# Fitting a nanobody to a STAS domain

The surface this nanobody covers is largely helical, with hydrophobic side chains lying among charged ones. It belongs to our target, a STAS domain-containing protein from Planctomycetales. Every structure and binding effect here is inferred by computation rather than observed.

Target: MTPRCRQERNPMSSPKFFRVESSDDALIIAAVANIHGLVEDEVRDECDALIEQLEKNNSKHAIIDLEALDYFGSIMLELMVVVWKKVNKSGGTFAVCSVSKVGQEILKTAKFDTIWPILKSREEAIANVNS

Starting nanobody: QVQLVESGGGLVQPGGSLRLSCAASGFTYGVLLQSWVRQAPGEGFEWVSSIDRDGDTIDGDSAKGRFTTSRDDAKNTLYLQMSNLQPEDTGVYYCATLRSLSRWPIEVSWGQGTQVTVSS

A model of the two together, with the target as the first chain:
Amino acid sequence: MTPRCRQERNPMSSPKFFRVESSDDALIIAAVANIHGLVEDEVRDECDALIEQLEKNNSKHAIIDLEALDYFGSIMLELMVVVWKKVNKSGGTFAVCSVSKVGQEILKTAKFDTIWPILKSREEAIANVNS
Amino acid sequence: QVQLVESGGGLVQPGGSLRLSCAASGFTYGVLLQSWVRQAPGEGFEWVSSIDRDGDTIDGDSAKGRFTTSRDDAKNTLYLQMSNLQPEDTGVYYCATLRSLSRWPIEVSWGQGTQVTVSS
């Protein structure tokens, strides 16, 4: 019986809904599957793991890539706010990219379009946060 | 019924101070973020500051060093303490509340705004 489960808990590094990548001094979080409906608890668990990973990561900037989502709800917005708060405290830049037309209306209604750079592509977002 | 009412605006001389209030009624659950947003005459909206459900503040460039956002949960009231006001701070100040409920659409509420005028 061996209670060395800290290292074994890293099964969360094989995520279903998000992929995390690095580019220079930016952490890129990409949604890779629709994250609504019956899987809310799994998505929330994965979001909690991402937040913990972000706290250990020293990247100054963050980019949220929404290319895979036609629209998004409260869980995705909660994640975006948490990531934005973390990056803002460290003096970095937060950007969102590849947002669908419906997603852009959601962000505009909440006035996040006045706060966050919203760019057409991942490439533009990388350039924006590194400028 | 969710209602936000701003107050505390007025006419002030350059260098002066004002404290804005945003009283909320009809909701107590699911608030993700509360924000102050302003609109100068003839301009678009400018984000001033936000406070999250844990009480952590996030300030825009115009707020850093001069404005302090706070919240009194017992009174359901958001505050913006503004100091060293300058003519460019003139505008209508709105509070906005973002509610995120796990099984419901995202809800955004806006107040009517309160006028701040900085003029000598």
């Amino acid at each position: 019986m061996t209670p060395r489960c800290r290292q074994e808990r890293n099964p969360m590094s094989s995520p279903k809904f998000f992929r995390v990548e690095s580019s220079d001094d930016a952490l890129i979080i990409a949604a890779v599957a629709n994250i609504h409906g019956l899987v809310e608890d799994e998505v929330r668990d994965e979001c909690d793991a991402l937040i913990e990973q972000l706290e250990k990561n020293n990247s100054k900037h963050a980019i949220i890539d929404l290319e895979a989502l036609d629209y998004f709800g409260s869980i995705m917005l909660e994640l975006m706010v948490v990531v934005w708060k973390k990056v803002n405290k460290s003096g970095g830049t937060f950007a969102v990219c590849s947002v669908s037309k419906v997603g852009q209306e959601i962000l505009k209604t909440a006035k996040f379009d006045t706060i966050w750079p919203i760019l057409k592509s991942r490439e533009e977002a990388i350039a924006n946060v590194n400028s | 019924q969710v209602q936000l009412v701003e107050s505390g605006g007025g006419l002030v001389q350059p260098g002066g101070s004002l404290r804005l209030s945003c009283a909320a009624s009809g909701f107590t659950y699911g608030v993700l973020l509360q924000s102050w947003v302003r609109q100068a005459p003839g301009e678009g909206f400018e984000w001033v500051s936000s406070i999250d459900r844990d009480g952590d503040t996030i300030d825009g460039d115009s707020a850093k060093g001069r404005f302090t956002t706070s919240r009194d949960d017992a009174k359901n009231t958001l505050y913006l303490q503004m100091s060293n006001l300058q003519p460019e701070d003139t505008g209508v100040y709105y509070c906005a509340t973002l509610r995120s409920l796990s099984r419901w659409p995202i809800e955004v509420s806006w107040g009517q705004g309160t006028q701040v005028t900085v003029s000598s």

Numbering runs sequentially along each chain, without an antibody scheme. All mutations are in the binder, and each mutant is built on and compared with the working design, the best so far.

At the start, binder L33, W47 and I58 gather around target W84, while binder D52 and D56 pair with target lysines.

## L32R+V108T

Q: Does L32R+V108T improve predicted affinity over the starting design?

A: No, predicted affinity is poorer. L32 in CDR1 rests against target E78, and V108 in CDR3 against target T109 and A110. Both replacements are more polar and may spoil that packing, but the mutant cannot be placed reliably.

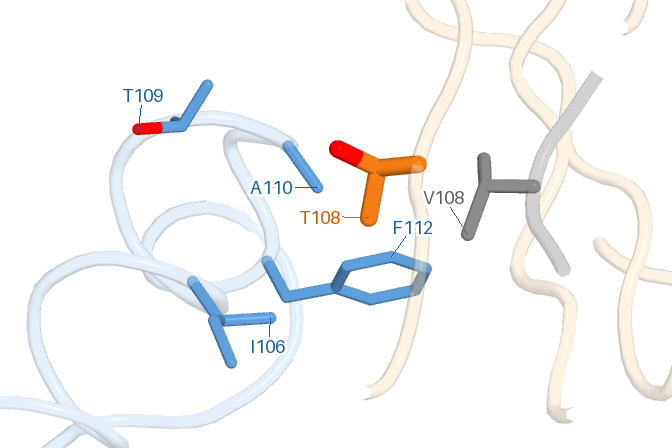
V108T near target T109, A110 and F112, with the old side chain gray, the new one orange and target residues blue. The close-ups each come from a single predicted structure, whose polar contacts are dashed; the text follows the consensus of the predictions, so the two can differ.

## R99E+W104F+I106L

Q: Would R99E+W104F+I106L make the binder better?

A: Probably not; it looks worse. Of these CDR3 residues, only I106 has steady contacts, with target G73, S74 and L77. The mutant's position is uncertain, so we cannot separate the charge reversal from the shape changes.

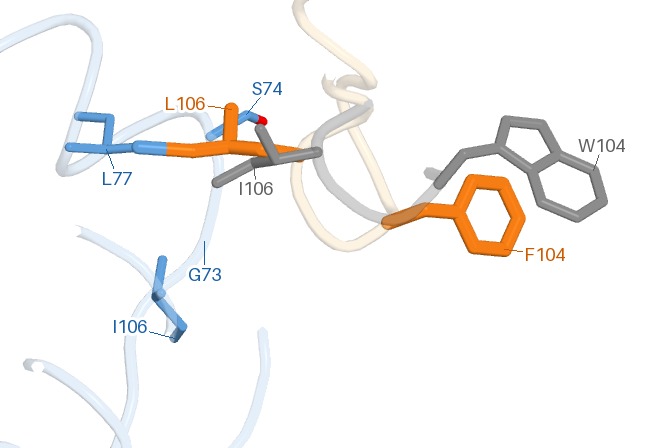
I106L and W104F with target G73, S74 and L77.

## W104F+P105R+I106F

Q: Should we expect W104F+P105R+I106F to boost binding?

A: Yes, a boost is likely, and this becomes the working design. Positions 104 and 105 previously had no lasting contacts. Now F104 meets target E40, V43 and I75, and both positions form backbone hydrogen bonds with target S74. F106 keeps the old contacts and adds the target's own I106. Removing proline may let the loop settle, though the mutations share the credit.

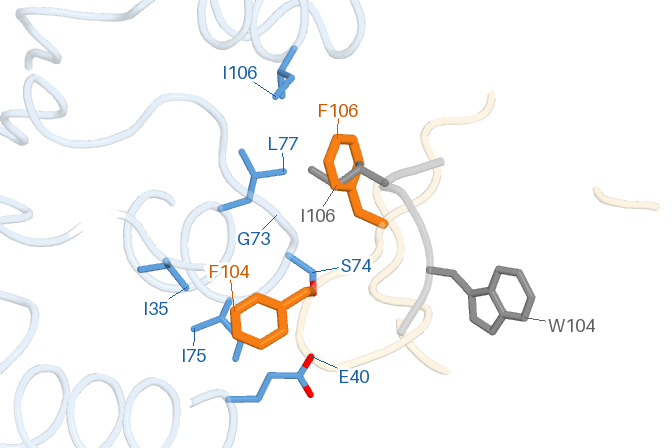
I106F and W104F with target E40, S74, I75 and L77.

## L33W+I58F

Q: Does L33W+I58F give better predicted affinity than the working design?

A: No, far poorer. L33 in CDR1 touches target W84 and F112; I58 in CDR2 touches target W84, K85 and N88. Bigger rings may crowd this patch, although no dependable complex emerges to show it.

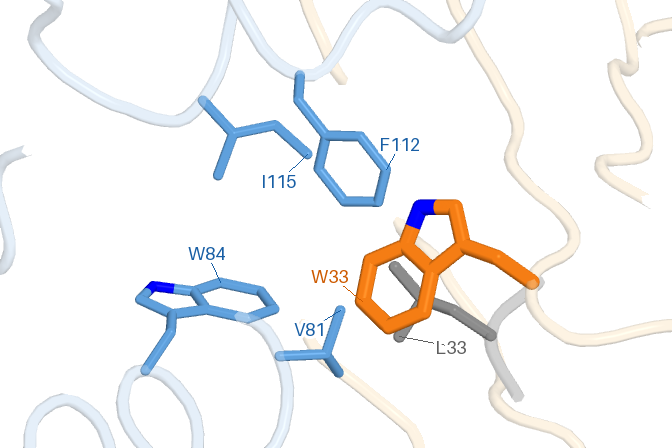
L33W beside target V81, W84, F112 and I115.

## D56S+F106M

Q: Would D56S+F106M make the binder better?

A: Probably not; it looks far worse. D56 in CDR2 forms salt bridges with target K85 and K89, which neutral serine cannot do. Methionine also replaces the ring against target L77 with a flexible chain. Either could matter, and the binding arrangement is unresolved.

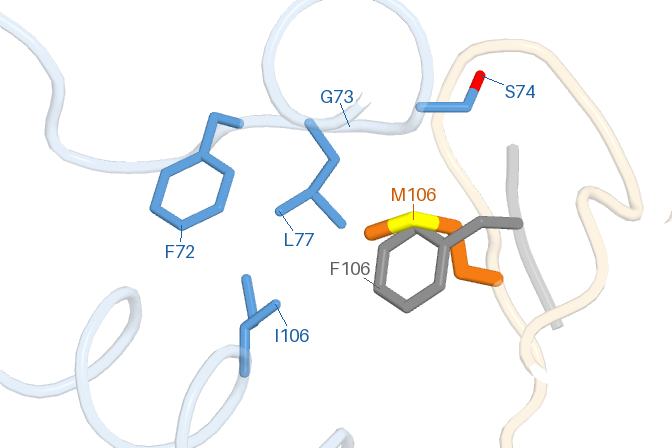
F106M near target G73, S74 and L77.

## L98I+F106I

Q: Should we expect L98I+F106I to boost binding?

A: No, expect little change, so the working design stays. In CDR3, I98 keeps target F112 and adds A110. Binder I106 retains target S74 and L77 but loses G73 and I106. Elsewhere, new packing accompanies lost salt bridges, perhaps balancing out.

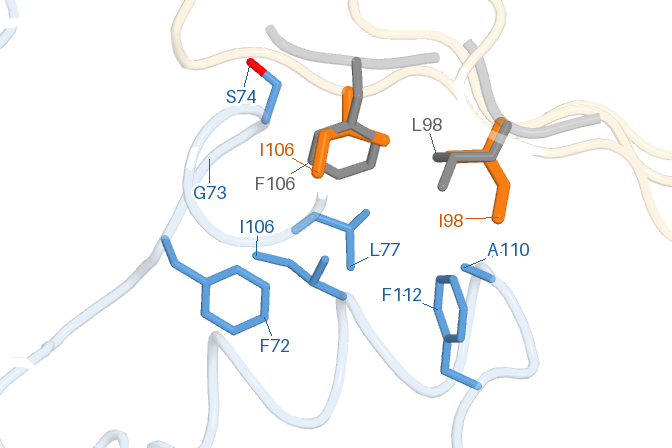
F106I and L98I with target S74, L77, A110 and F112.

## Y29F+R53E+F106L

Q: Does Y29F+R53E+F106L improve predicted affinity?

A: No, it comes out poorer. Y29 in CDR1 has no stable partner, but R53 in CDR2 pairs with target E78, which glutamate could repel. Leucine also removes the ring at 106. With no trustworthy placement, the cause stays open.

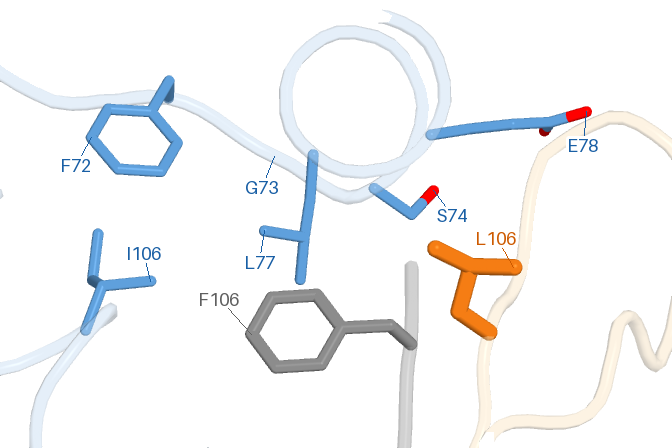
F106L near target S74, L77 and E78.

## S100Y+F106L

Q: Would S100Y+F106L make the binder better?

A: Probably, yes, by a wide margin, and we carry both forward. S100 in CDR3 only grazes target S74, whereas the longer tyrosine lies against target E78 and hydrogen-bonds to it. L106 gives up target G73 and I106 but touches S74, L77 and E78, with a backbone hydrogen bond to S74. Binder R53 loses its bridge to target E78. Leucine at 106 also appeared in two poorer mutants, so its value may depend on its company.

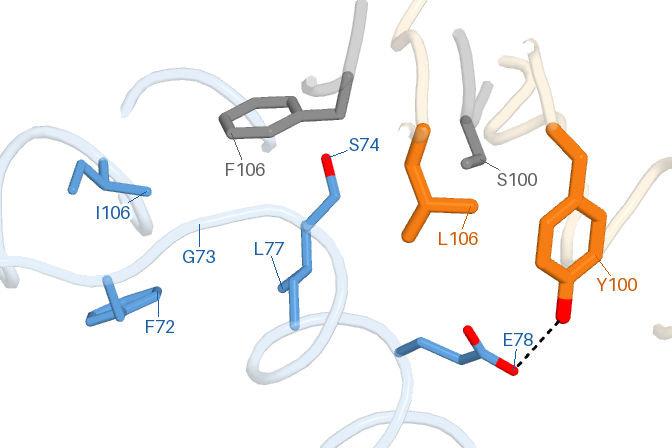
F106L and S100Y with target S74, L77 and E78.

## I58V+R105N

Q: Should we expect I58V+R105N to boost binding?

A: No, expect a decline. The shorter valine keeps target W84 and N88 but loses K85. R105 by now forms a salt bridge with target E40, while neutral asparagine merely brushes target S74. Both losses plausibly contribute.

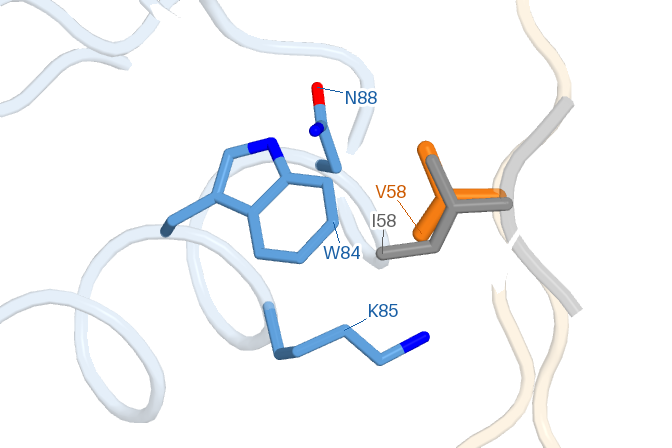
I58V beside target W84, K85 and N88.

## Y100S+R105S

Q: Does Y100S+R105S improve predicted affinity?

A: No, it falls sharply. Small serines remove both the ring against target E78 and the charge paired with target E40. That suggests at least one is important, though the mutant's placement is doubtful.

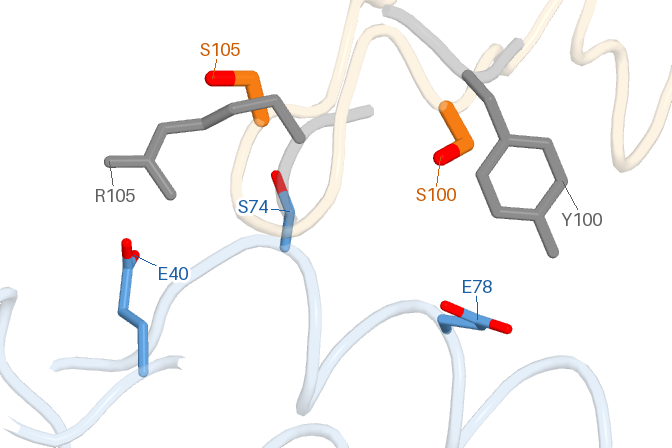
Y100S and R105S laid onto the earlier design's pose, with target E40, S74 and E78.

## Y29F+R53E

Q: Would Y29F+R53E make the binder better?

A: Probably, yes, and both join the working design. Position 29 has no steady contact before or after. R53 is now unpartnered too, and E53 gains a salt bridge to target K85 as binder D52 loses its own. Why did this pair fare worse earlier, alongside F106L? Perhaps because R53 then still held target E78, and Y100 was absent.

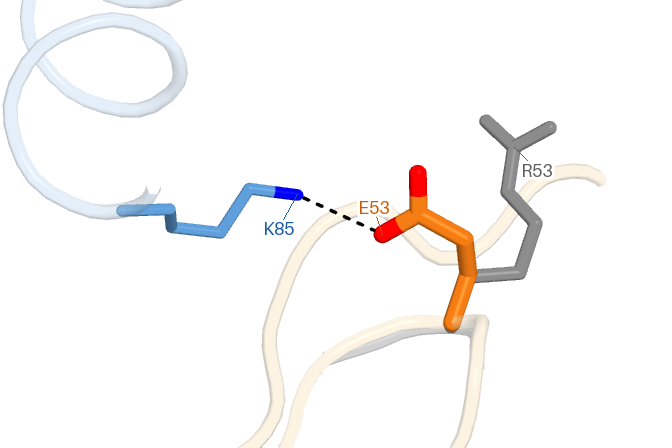
R53E beside target K85.

## L32S+R103K

Q: Should we expect L32S+R103K to boost binding?

A: No, expect a steep decline. L32 now covers target E78 and V81. R103 in CDR3 bridges target D41 and D45 and lies along target R44, despite their like charges. Serine offers less packing surface, and lysine lacks arginine's broad hydrogen-bonding head, but no credible complex tests either explanation.

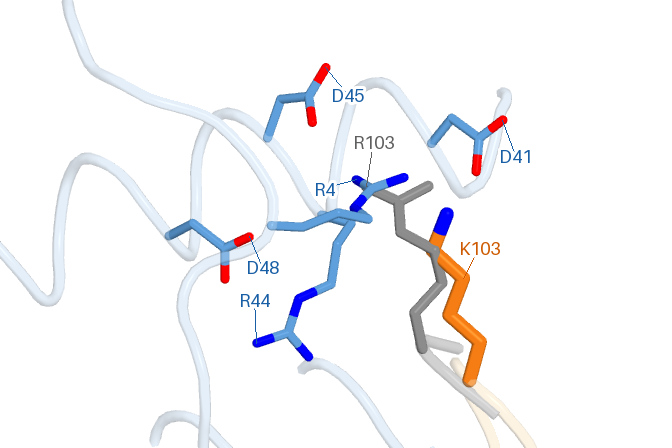
R103K among target D41, R44, D45 and D48.

## L32F+F104L+L106P

Q: Does L32F+F104L+L106P improve predicted affinity?

A: No, it is far poorer. The mutations enlarge the residue against target V81, remove the ring against target E40, D41 and R44, and constrain the backbone near target S74. Proline, lacking an amide hydrogen, might disrupt bonding there, but the mutant's position is too uncertain to tell.

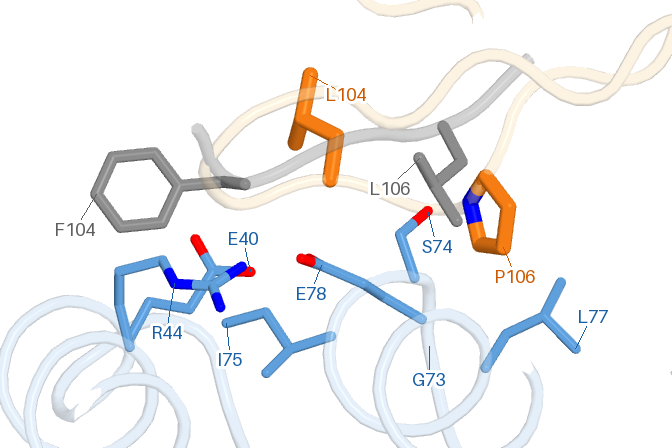
L106P and F104L laid onto the earlier design's pose, with target E40, R44, S74 and L77.

## L32V+F104L

Q: Would L32V+F104L make the binder better?

A: Probably not; it looks far worse. V32 no longer holds target E78 or V81. L104 keeps target E40 and R44 but loses D41, and binder L98 parts from target F112. The smaller side chains seem to underfill the interface.

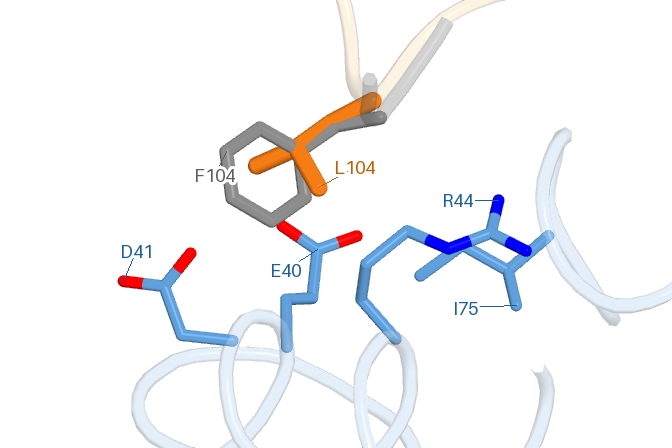
F104L near target E40, D41, R44 and I75.

## E53V+L106V

Q: Should we expect E53V+L106V to boost binding?

A: No, expect a large decline. V53 cannot pair with target K85, although binder D52 resumes that role. V106 loses hold of target S74, L77 and E78, and binder R105 loses target E40, suggesting that CDR3 loosens.

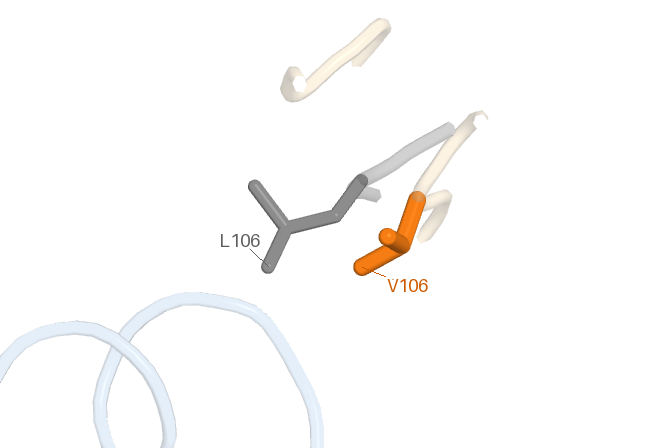
L106V, with the old binder laid onto the new pose and no target residue close enough to draw.

## L98V+F104S+R105T

Q: Does L98V+F104S+R105T improve predicted affinity?

A: No, it is poorer. V98 still touches target F112. S104 keeps target E40 and meets I75, but loses D41 and R44, while T105 cannot form the salt bridge to E40. A new bridge from binder R103 to target D48 apparently fails to compensate.

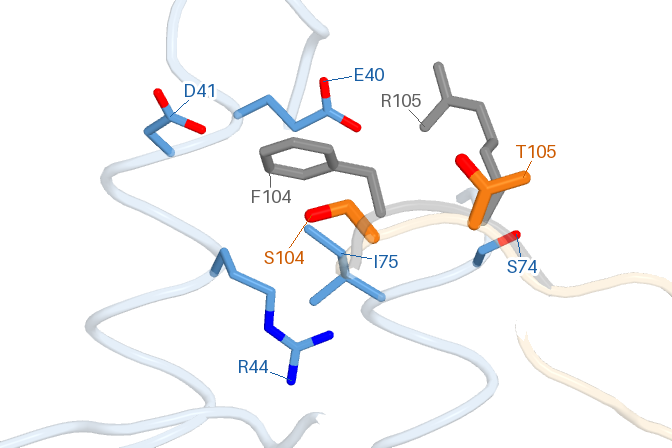
F104S and R105T with target E40, D41, R44, S74 and I75.

## What the target wants

The best design carries Y29F+R53E+S100Y+W104F+P105R+I106L. It is predicted to bind far better than the start, with a confidently modelled interface.

Final nanobody: QVQLVESGGGLVQPGGSLRLSCAASGFTFGVLLQSWVRQAPGEGFEWVSSIDEDGDTIDGDSAKGRFTTSRDDAKNTLYLQMSNLQPEDTGVYYCATLRYLSRFRLEVSWGQGTQVTVSS

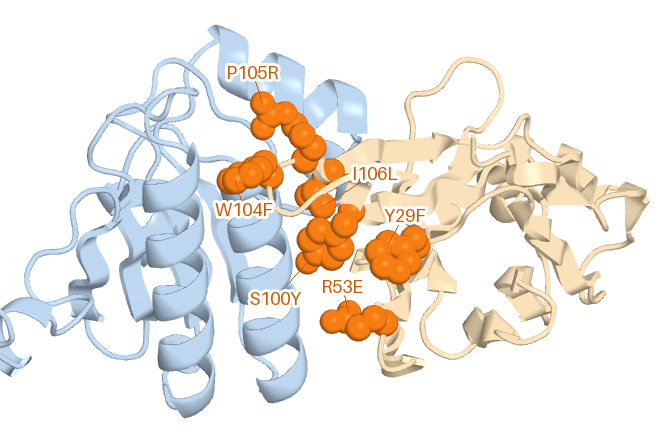
The whole final complex, target pale blue and binder pale orange, with side chains that differ from the start as orange spheres.

Mutations always came in groups, so preferences at single positions are inferences. The predictions favor a hydrophobic core: binder L33, W47, I58 and L98 against target W84 and F112, with L32 against target V81 and framework F45 and W110 against target K111. They favor acidic residues at binder 52, 53 and 56, facing target K85 and K89.

In CDR3, they favor arginines at 103 and 105 for target D41, D45 and E40, phenylalanine at 104 against target R44, and tyrosine at 100 for target E78, paired with leucine at 106 against target S74 and L77.

They argue against larger rings at 33 and 58 together, replacing L32, shrinking F104 or L106, and removing the charges that pair with the target.